Designing a nanobody against the ParE toxin

The target is plasmid stabilization protein ParE from Sphingomonadales, or possibly one domain of it: MPEGYASELQRRCVIHLVLRPRARRDLANIWLYTADRWGTDHADAYVASINAEMDRILAFPQSGSRVVGLPDDYRKIRSGSHRAIYRWTDAELIVVRVVHAREDVAEDWATE

The starting binder is a 121-residue nanobody: QVQLQESGGGLVQAGGSLRLSCTYSGQTSSILKVGWFRQAPGKERETVATIFFFIELTQYADAVKGRFTISRDNAKDTVYLEMNSLKPEDTAVYYCASLLSSSRRGRYDNWGQGTQVTVSS

The predicted pose of the binder on its target:
């Protein structure tokens, strides 16, 4: 009986991570800044840790905090000095931006 | 687990071109980046080029900048290395490898078996 409900949960939780072009550029800029200051191995590890946080929330997309100034279906999750701004569907967790943790939310990406 | 397989190696004359393919499969959502590496006989393996899977960034060794291009075709689950203006010193076994998001200290954990590139004078 324990095995049956585990299989059912696996069938229901198939979502995958998608980064929009702006988020991919955000991460590239973070990598370049980090590598310039602390070297490429550190930059790899740092960006990997951000990706790991985004992967971890795939099972529970609602676990992120709501974002002031954006619609209710947007969430944020912090990793290091940055946070990922995302929303999700039944199939995807969609990262729209990766911004420094002290950056205020700009209304422009809320209307796009 | 991620699996990688290289293809496209061969014999080419100096000044020629060759395209290597690295087909990947398995748990590919865990890949941070894929690199092309090469090892000539009696030499240490060296990085040639890298491409990140979720950020817009590629990097090249100085020796190949302007001659080689790394790219990825998501539809074909393949990373390419386009090699132009080949020189005899480019002769080596070429490997592709993946660095996973969970890997420690930039260690590439999954490697292909390698494909020979030979550039004749």
């Amino acid at each position: 009986m324990p095995e049956g409900y585990a299989s059912e949960l696996q069938r229901r939780c198939v979502i995958h991570l998608v980064l929009r072009p702006r988020a991919r550029r955000d991460l590239a800029n973070i990598w370049l800044y980090t590598a310039d200051r602390w070297g490429t191995d550190h930059a790899d590890a740092y960006v990997a840790s951000i990706n790991a946080e985004m992967d971890r929330i795939l099972a529970f997309p609602q676990s992120g905090s709501r974002v002031v100034g954006l619609p209710d279906d947007y969430r944020k999750i912090r990793s290091g000095s940055h946070r990922a701004i995302y929303r999700w569907t039944d199939a995807e967790l969609i990262v729209v931006r990766v911004v420094h943790a002290r950056e205020d939310v700009a209304e422009d990406w809320a209307t796009e | 687990q991620v699996q990688l397989q290289e293809s496209g190696g061969g014999l080419v004359q100096a000044g020629g071109s060759l395209r290597l393919s690295c087909t990947y499969s398995g748990q590919t959502s865990s890949i941070l980046k894929v690199g092309w590496f090469r090892q000539a006989p009696g030499k240490e393996r060296e990085t040639v080029a890298t491409i990140f899977f979720f950020i817009e960034l590629t990097q090249y060794a100085d020796a190949v900048k302007g001659r080689f291009t790394i790219s990825r075709d998501n539809a074909k689950d393949t990373v390419y290395l386009e090699m132009n203006s080949l020189k005899p010193e480019d002769t080596a076994v070429y490997y592709c490898a993946s660095l996973l998001s969970s890997s420690r200290r930039g260690r590439y954990d999954n490697w292909g078996q390698g494909t020979q590139v030979t550039v004749s004078s």

The site is a mostly helical face of the target, with R24, L27, A28, W31 and L32 along one stretch, D41, D44, V47, A48, I50 and N51 along another, and strand residues L17 and L19 nearby. The starting binder meets it mainly through CDR2, helped by CDR1 and a hydrogen bond from CDR3. Numbering is sequential along each chain, without an antibody scheme.

Nothing here is measured: all structures and effects on binding are computed. Each round edits the parent, the best design so far, and is compared with it.

The first edit is I55->L in CDR2, where isoleucine rests on target L27 and A28. It is predicted to be beneficial and is kept. Leucine holds those contacts, reaches target W31 and makes a backbone hydrogen bond to target R24, as does neighboring binder E56. Moving the side-chain branch away from the backbone may let the loop settle closer.

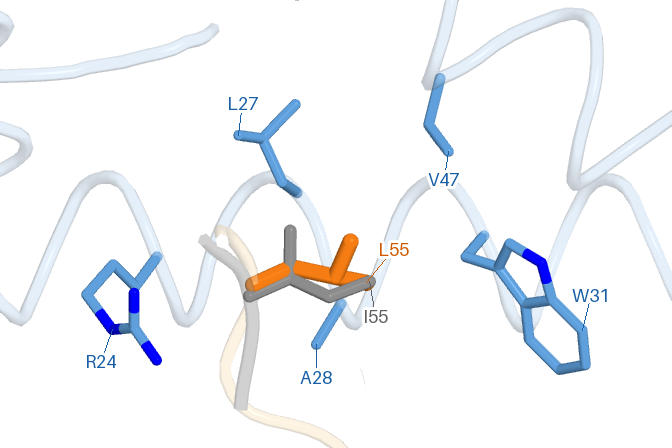
I55->L near target R24, L27, A28 and W31, with the old side chain gray, the new one orange and target residues blue. In every panel, a dashed line is a polar contact in that particular model; only those that persist from model to model count as bonds in the text.

Round 2 pairs F52->I with F54->W in CDR2. Binder F52 lies against target W31, and F54 against target L27, V47 and N51. Computed binding goes up, and both edits carry forward. I52 still meets target W31, while W54 adds target L17, L19 and I50. The larger ring plausibly fills a hydrophobic pocket more completely, though the effects of the two edits cannot be separated.

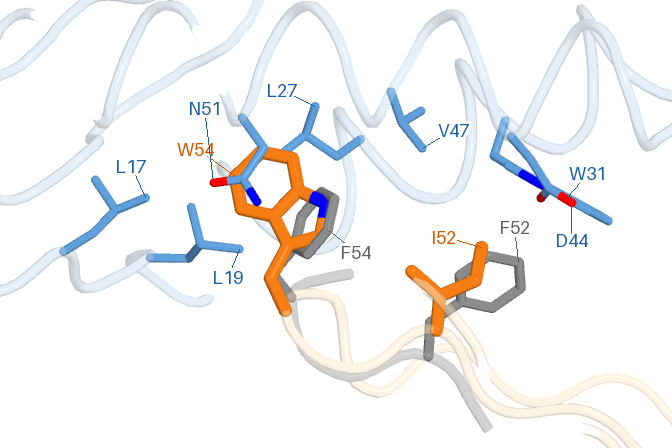
F54->W and F52->I with target L17, L19, L27, W31, V47 and N51.

Next comes L55->W, replacing a leucine that now touches target L27 and V47 and bonds through its backbone to target R24. This design is predicted to bind far worse, and no reliable complex emerges. There is probably no room for a second tryptophan beside binder W54.

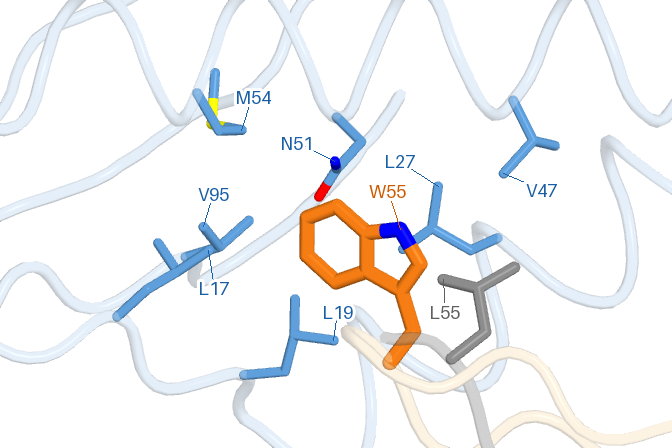
L55->W with target L17, L19, L27, V47 and N51.

Round 4 turns to CDR1 with L32->F, where the binder's leucine sits on target D44 and A48. The predicted effect is positive, making this the new parent. Phenylalanine retains both contacts and adds target V47, so the broader ring likely covers more of the helix's nonpolar surface.

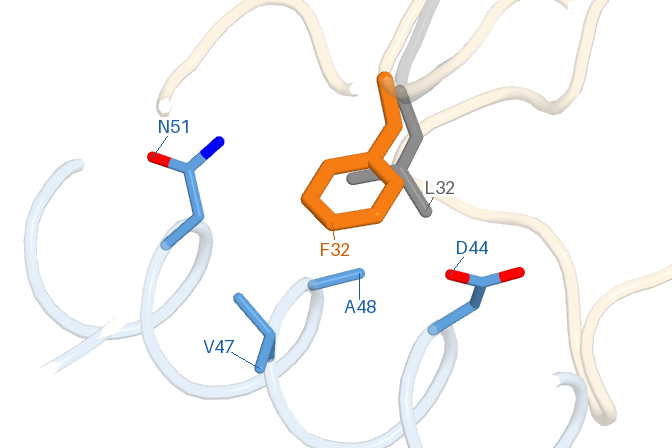
L32->F with target D44, V47, A48 and N51.

Round 5 combines F32->Y with R105->Q in CDR3. Binder F32 covers target D44, V47 and A48, whereas R105 only grazes target D41. Computed binding goes down. Y32 keeps the packing and gains a hydrogen bond to target D44, and Q105 remains marginal. This round alone cannot assign the loss to either edit.

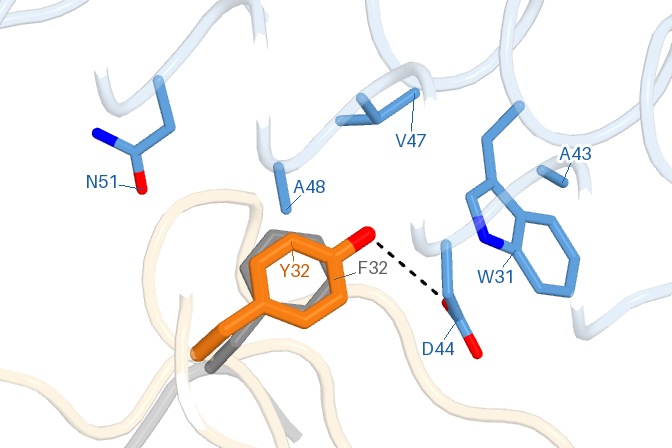
F32->Y with target D44, V47 and A48 among the residues drawn.

F32->Y is then made alone, on the same ring over target D44, V47 and A48. It is predicted to be deleterious, so the tyrosine is enough to explain the previous loss. The hydrogen bond to target D44 reappears, but it may not repay the cost of stripping water from the hydroxyl.

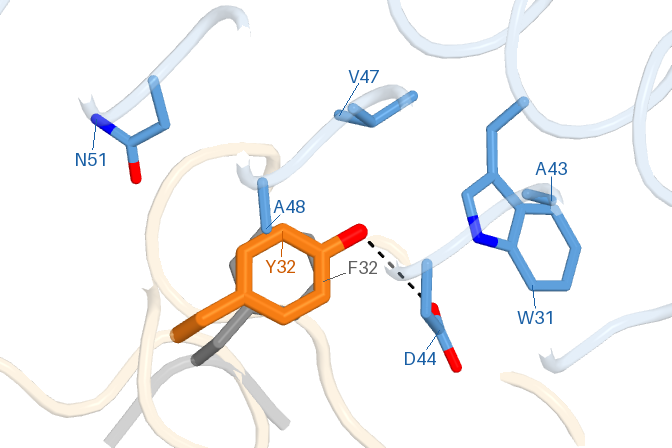
F32->Y alone, with target D44, V47, A48 and N51.

In round 7, K33->V replaces the CDR1 lysine that lies against target D44 and forms a salt bridge with it. Computed binding falls sharply, and the binder finds no dependable placement. Valine is short and uncharged, which suggests that the ion pair helps anchor the complex.

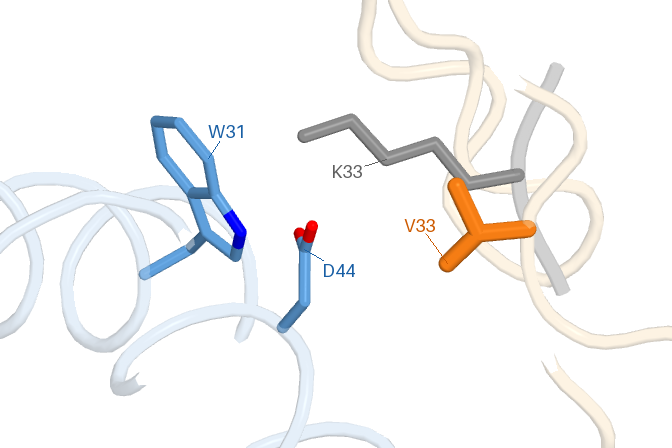
K33->V with target W31 and D44.

Round 8 makes W54->I and G106->Y together. Binder W54 occupies the pocket of target L17, L19, L27, V47, I50 and N51, while G106 in CDR3 hardly meets target D41. The pair is predicted to bind worse. I54 gains a backbone hydrogen bond to target R24 but loses target L17, V47 and I50. Y106 leans on target D41 and D44 and hydrogen-bonds to the latter. An underfilled pocket is the likelier cause, though this round does not isolate it.

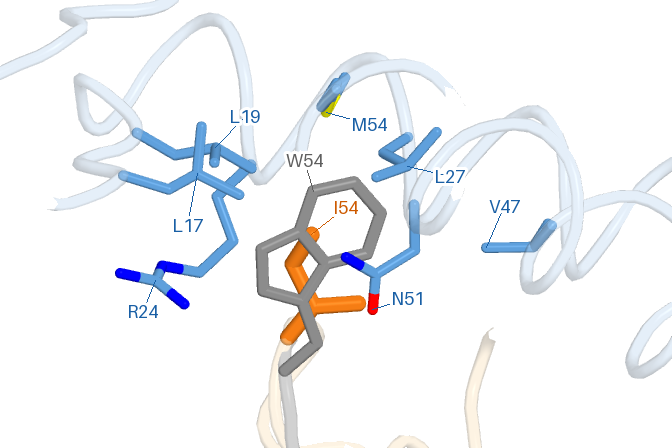
W54->I with target L17, L19, R24, L27, V47 and N51.

G106->S follows, at the same glycine skirting target D41. The edit is predicted to be neutral and is not kept. Serine touches target D41 and hydrogen-bonds to its backbone, but at the rim such a bond may simply replace one with water.

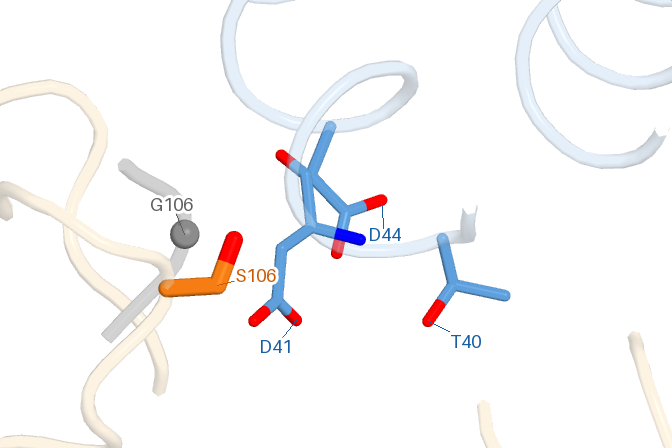
G106->S with target T40, D41 and D44.

Round 10 tries K33->W, again at the lysine paired with target D44. The predicted effect is strongly negative, with no credible bound arrangement. A large side chain fares as poorly as a small one, pointing to the missing charge as the shared problem.

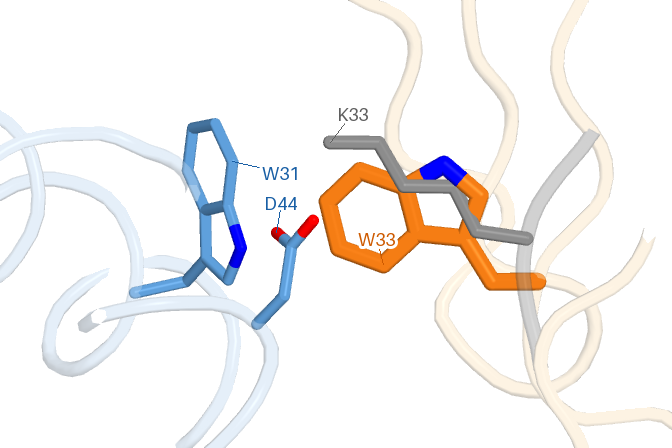
K33->W with target W31 and D44.

Round 11 joins K33->T, at that salt bridge to target D44, with L57->Y, at a CDR2 leucine resting on target A28 and W31. Computed binding drops steeply. T33 makes no lasting contact, and binder F32 slips off target D44, although Y57 extends to target L32. Given the other edits at position 33, the lost lysine is the probable cause, and the tyrosine's own effect is unknown.

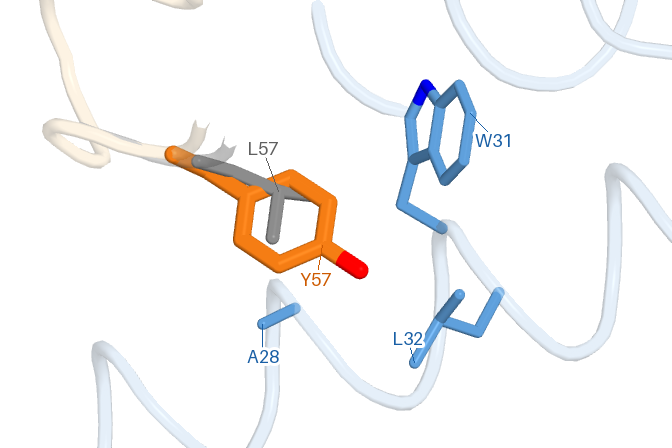
L57->Y with target A28, W31 and L32.

I52->V shortens the CDR2 side chain lying against target W31. Computed binding is essentially unchanged, and the parent stays. Valine only brushes target W31 and D44, so close packing here seems dispensable.

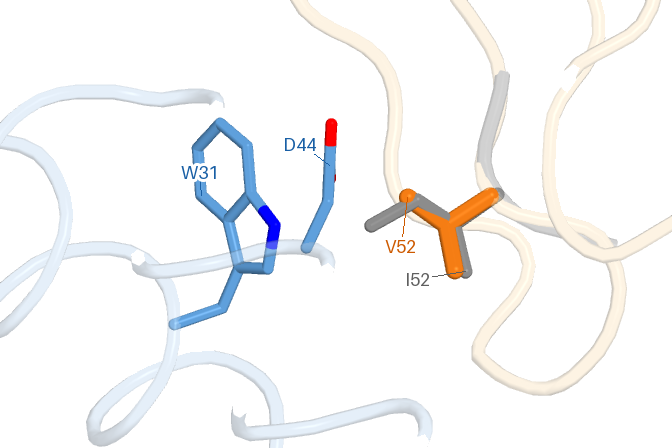
I52->V with target W31 and D44.

Round 13 makes L57->F over target A28 and W31. The design is predicted to bind about as well as the parent, which is retained. The ring keeps both contacts and reaches target L32, but the added surface, perhaps still partly exposed, brings no clear gain.

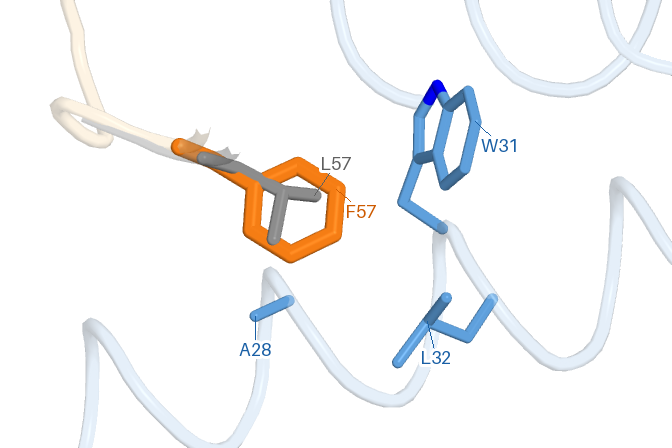
L57->F with target A28, W31 and L32.

With R105->S, the binder gives up an arginine that scarcely reaches target D41. The predicted effect is neutral, and the edit is dropped. Serine is just as peripheral, suggesting that this positive charge contributes little even near an acidic residue.

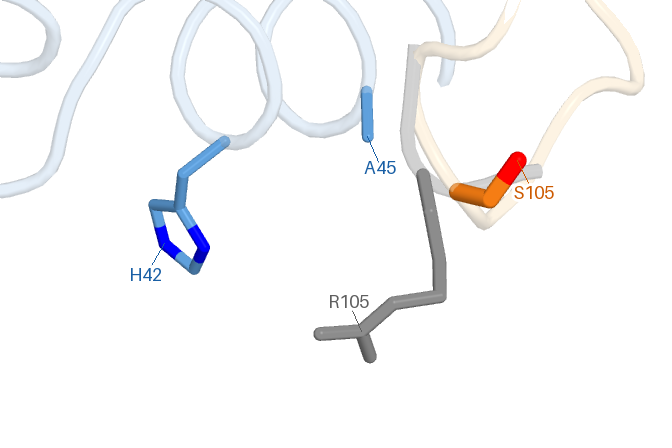
R105->S with target H42 and A45.

Round 15 makes G106->Y by itself, at the glycine bordering target D41. Computed binding holds level, and the parent is unchanged. This time the tyrosine only skims target D41. The result strengthens the inference that W54->I caused the loss in round 8.

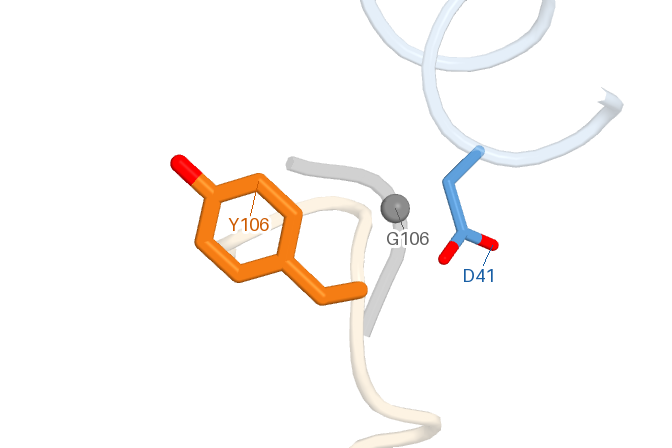
G106->Y with target D41.

I52->T revisits the binder's isoleucine against target W31. It is predicted to be highly deleterious. Threonine keeps no stable target contact, and binder L57 loses target A28. Since the similarly shaped valine is tolerated, the likely fault is a polar hydroxyl in a hydrophobic setting.

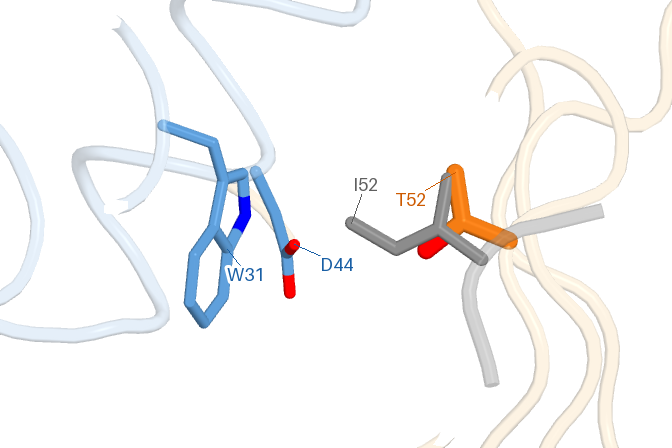
I52->T with target W31 and D44.

In round 17, L57->N alters the leucine covering target A28 and W31. The design is predicted to bind worse. Asparagine makes only faint contact with either, and its amide is presumably a poor match for a patch that accepts leucine or phenylalanine.

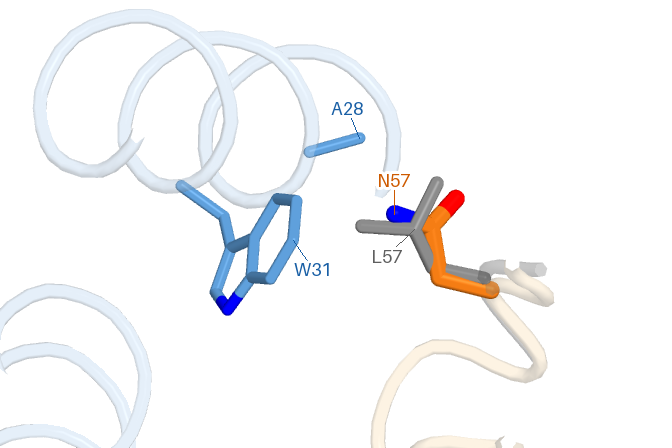
L57->N with target A28 and W31.

Round 18 makes S101->D in CDR3, where the parent's serine lightly touches target A48. Computed binding goes down. Aspartate just reaches target N51, and the contacts do not explain the loss, though repulsion from acidic target residues such as D44 is possible.

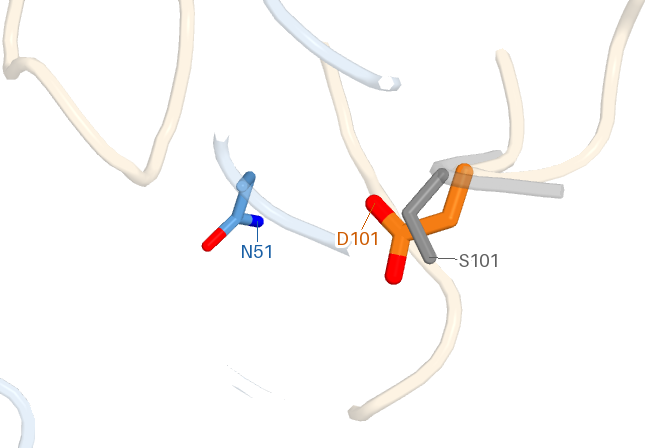
S101->D with target N51.

The best design overall is the parent from round 4, carrying L32->F, F52->I, F54->W and I55->L. It is predicted to bind far better than the start, and its interface is modelled with confidence: QVQLQESGGGLVQAGGSLRLSCTYSGQTSSIFKVGWFRQAPGKERETVATIIFWLELTQYADAVKGRFTISRDNAKDTVYLEMNSLKPEDTAVYYCASLLSSSRRGRYDNWGQGTQVTVSS

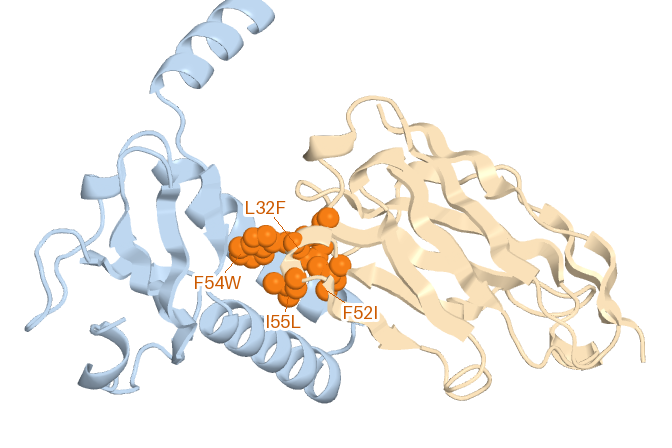
The final complex, with the target pale blue, the binder pale orange and the side chains that differ from the start as orange spheres.

For this target, the predictions favor a hydrophobic surface beside a well-placed positive charge. They favor tryptophan at binder position 54, filling the pocket around target L17, L19, L27, V47 and I50, and leucine at 55 against target L27. Binder position 32 does best with phenylalanine over target V47 and A48, and 33 with lysine paired to target D44, since every design lacking it is predicted to bind far worse. Around target W31, binder positions 52 and 57 call for nonpolar side chains: isoleucine or valine at 52, and leucine or phenylalanine at 57. Binder Q59 and L99 also meet target W31 and D44, respectively, but are untested.

The predictions argue against tryptophan at binder position 55, tyrosine at 32, small polar residues at 52 or 57, aspartate at 101 and probably a smaller side chain at 54. Binder positions 105 and 106 tolerate the single edits tried without predicted gain, and an extra hydrogen bond to target D41 or D44 is not by itself a sign of better computed binding.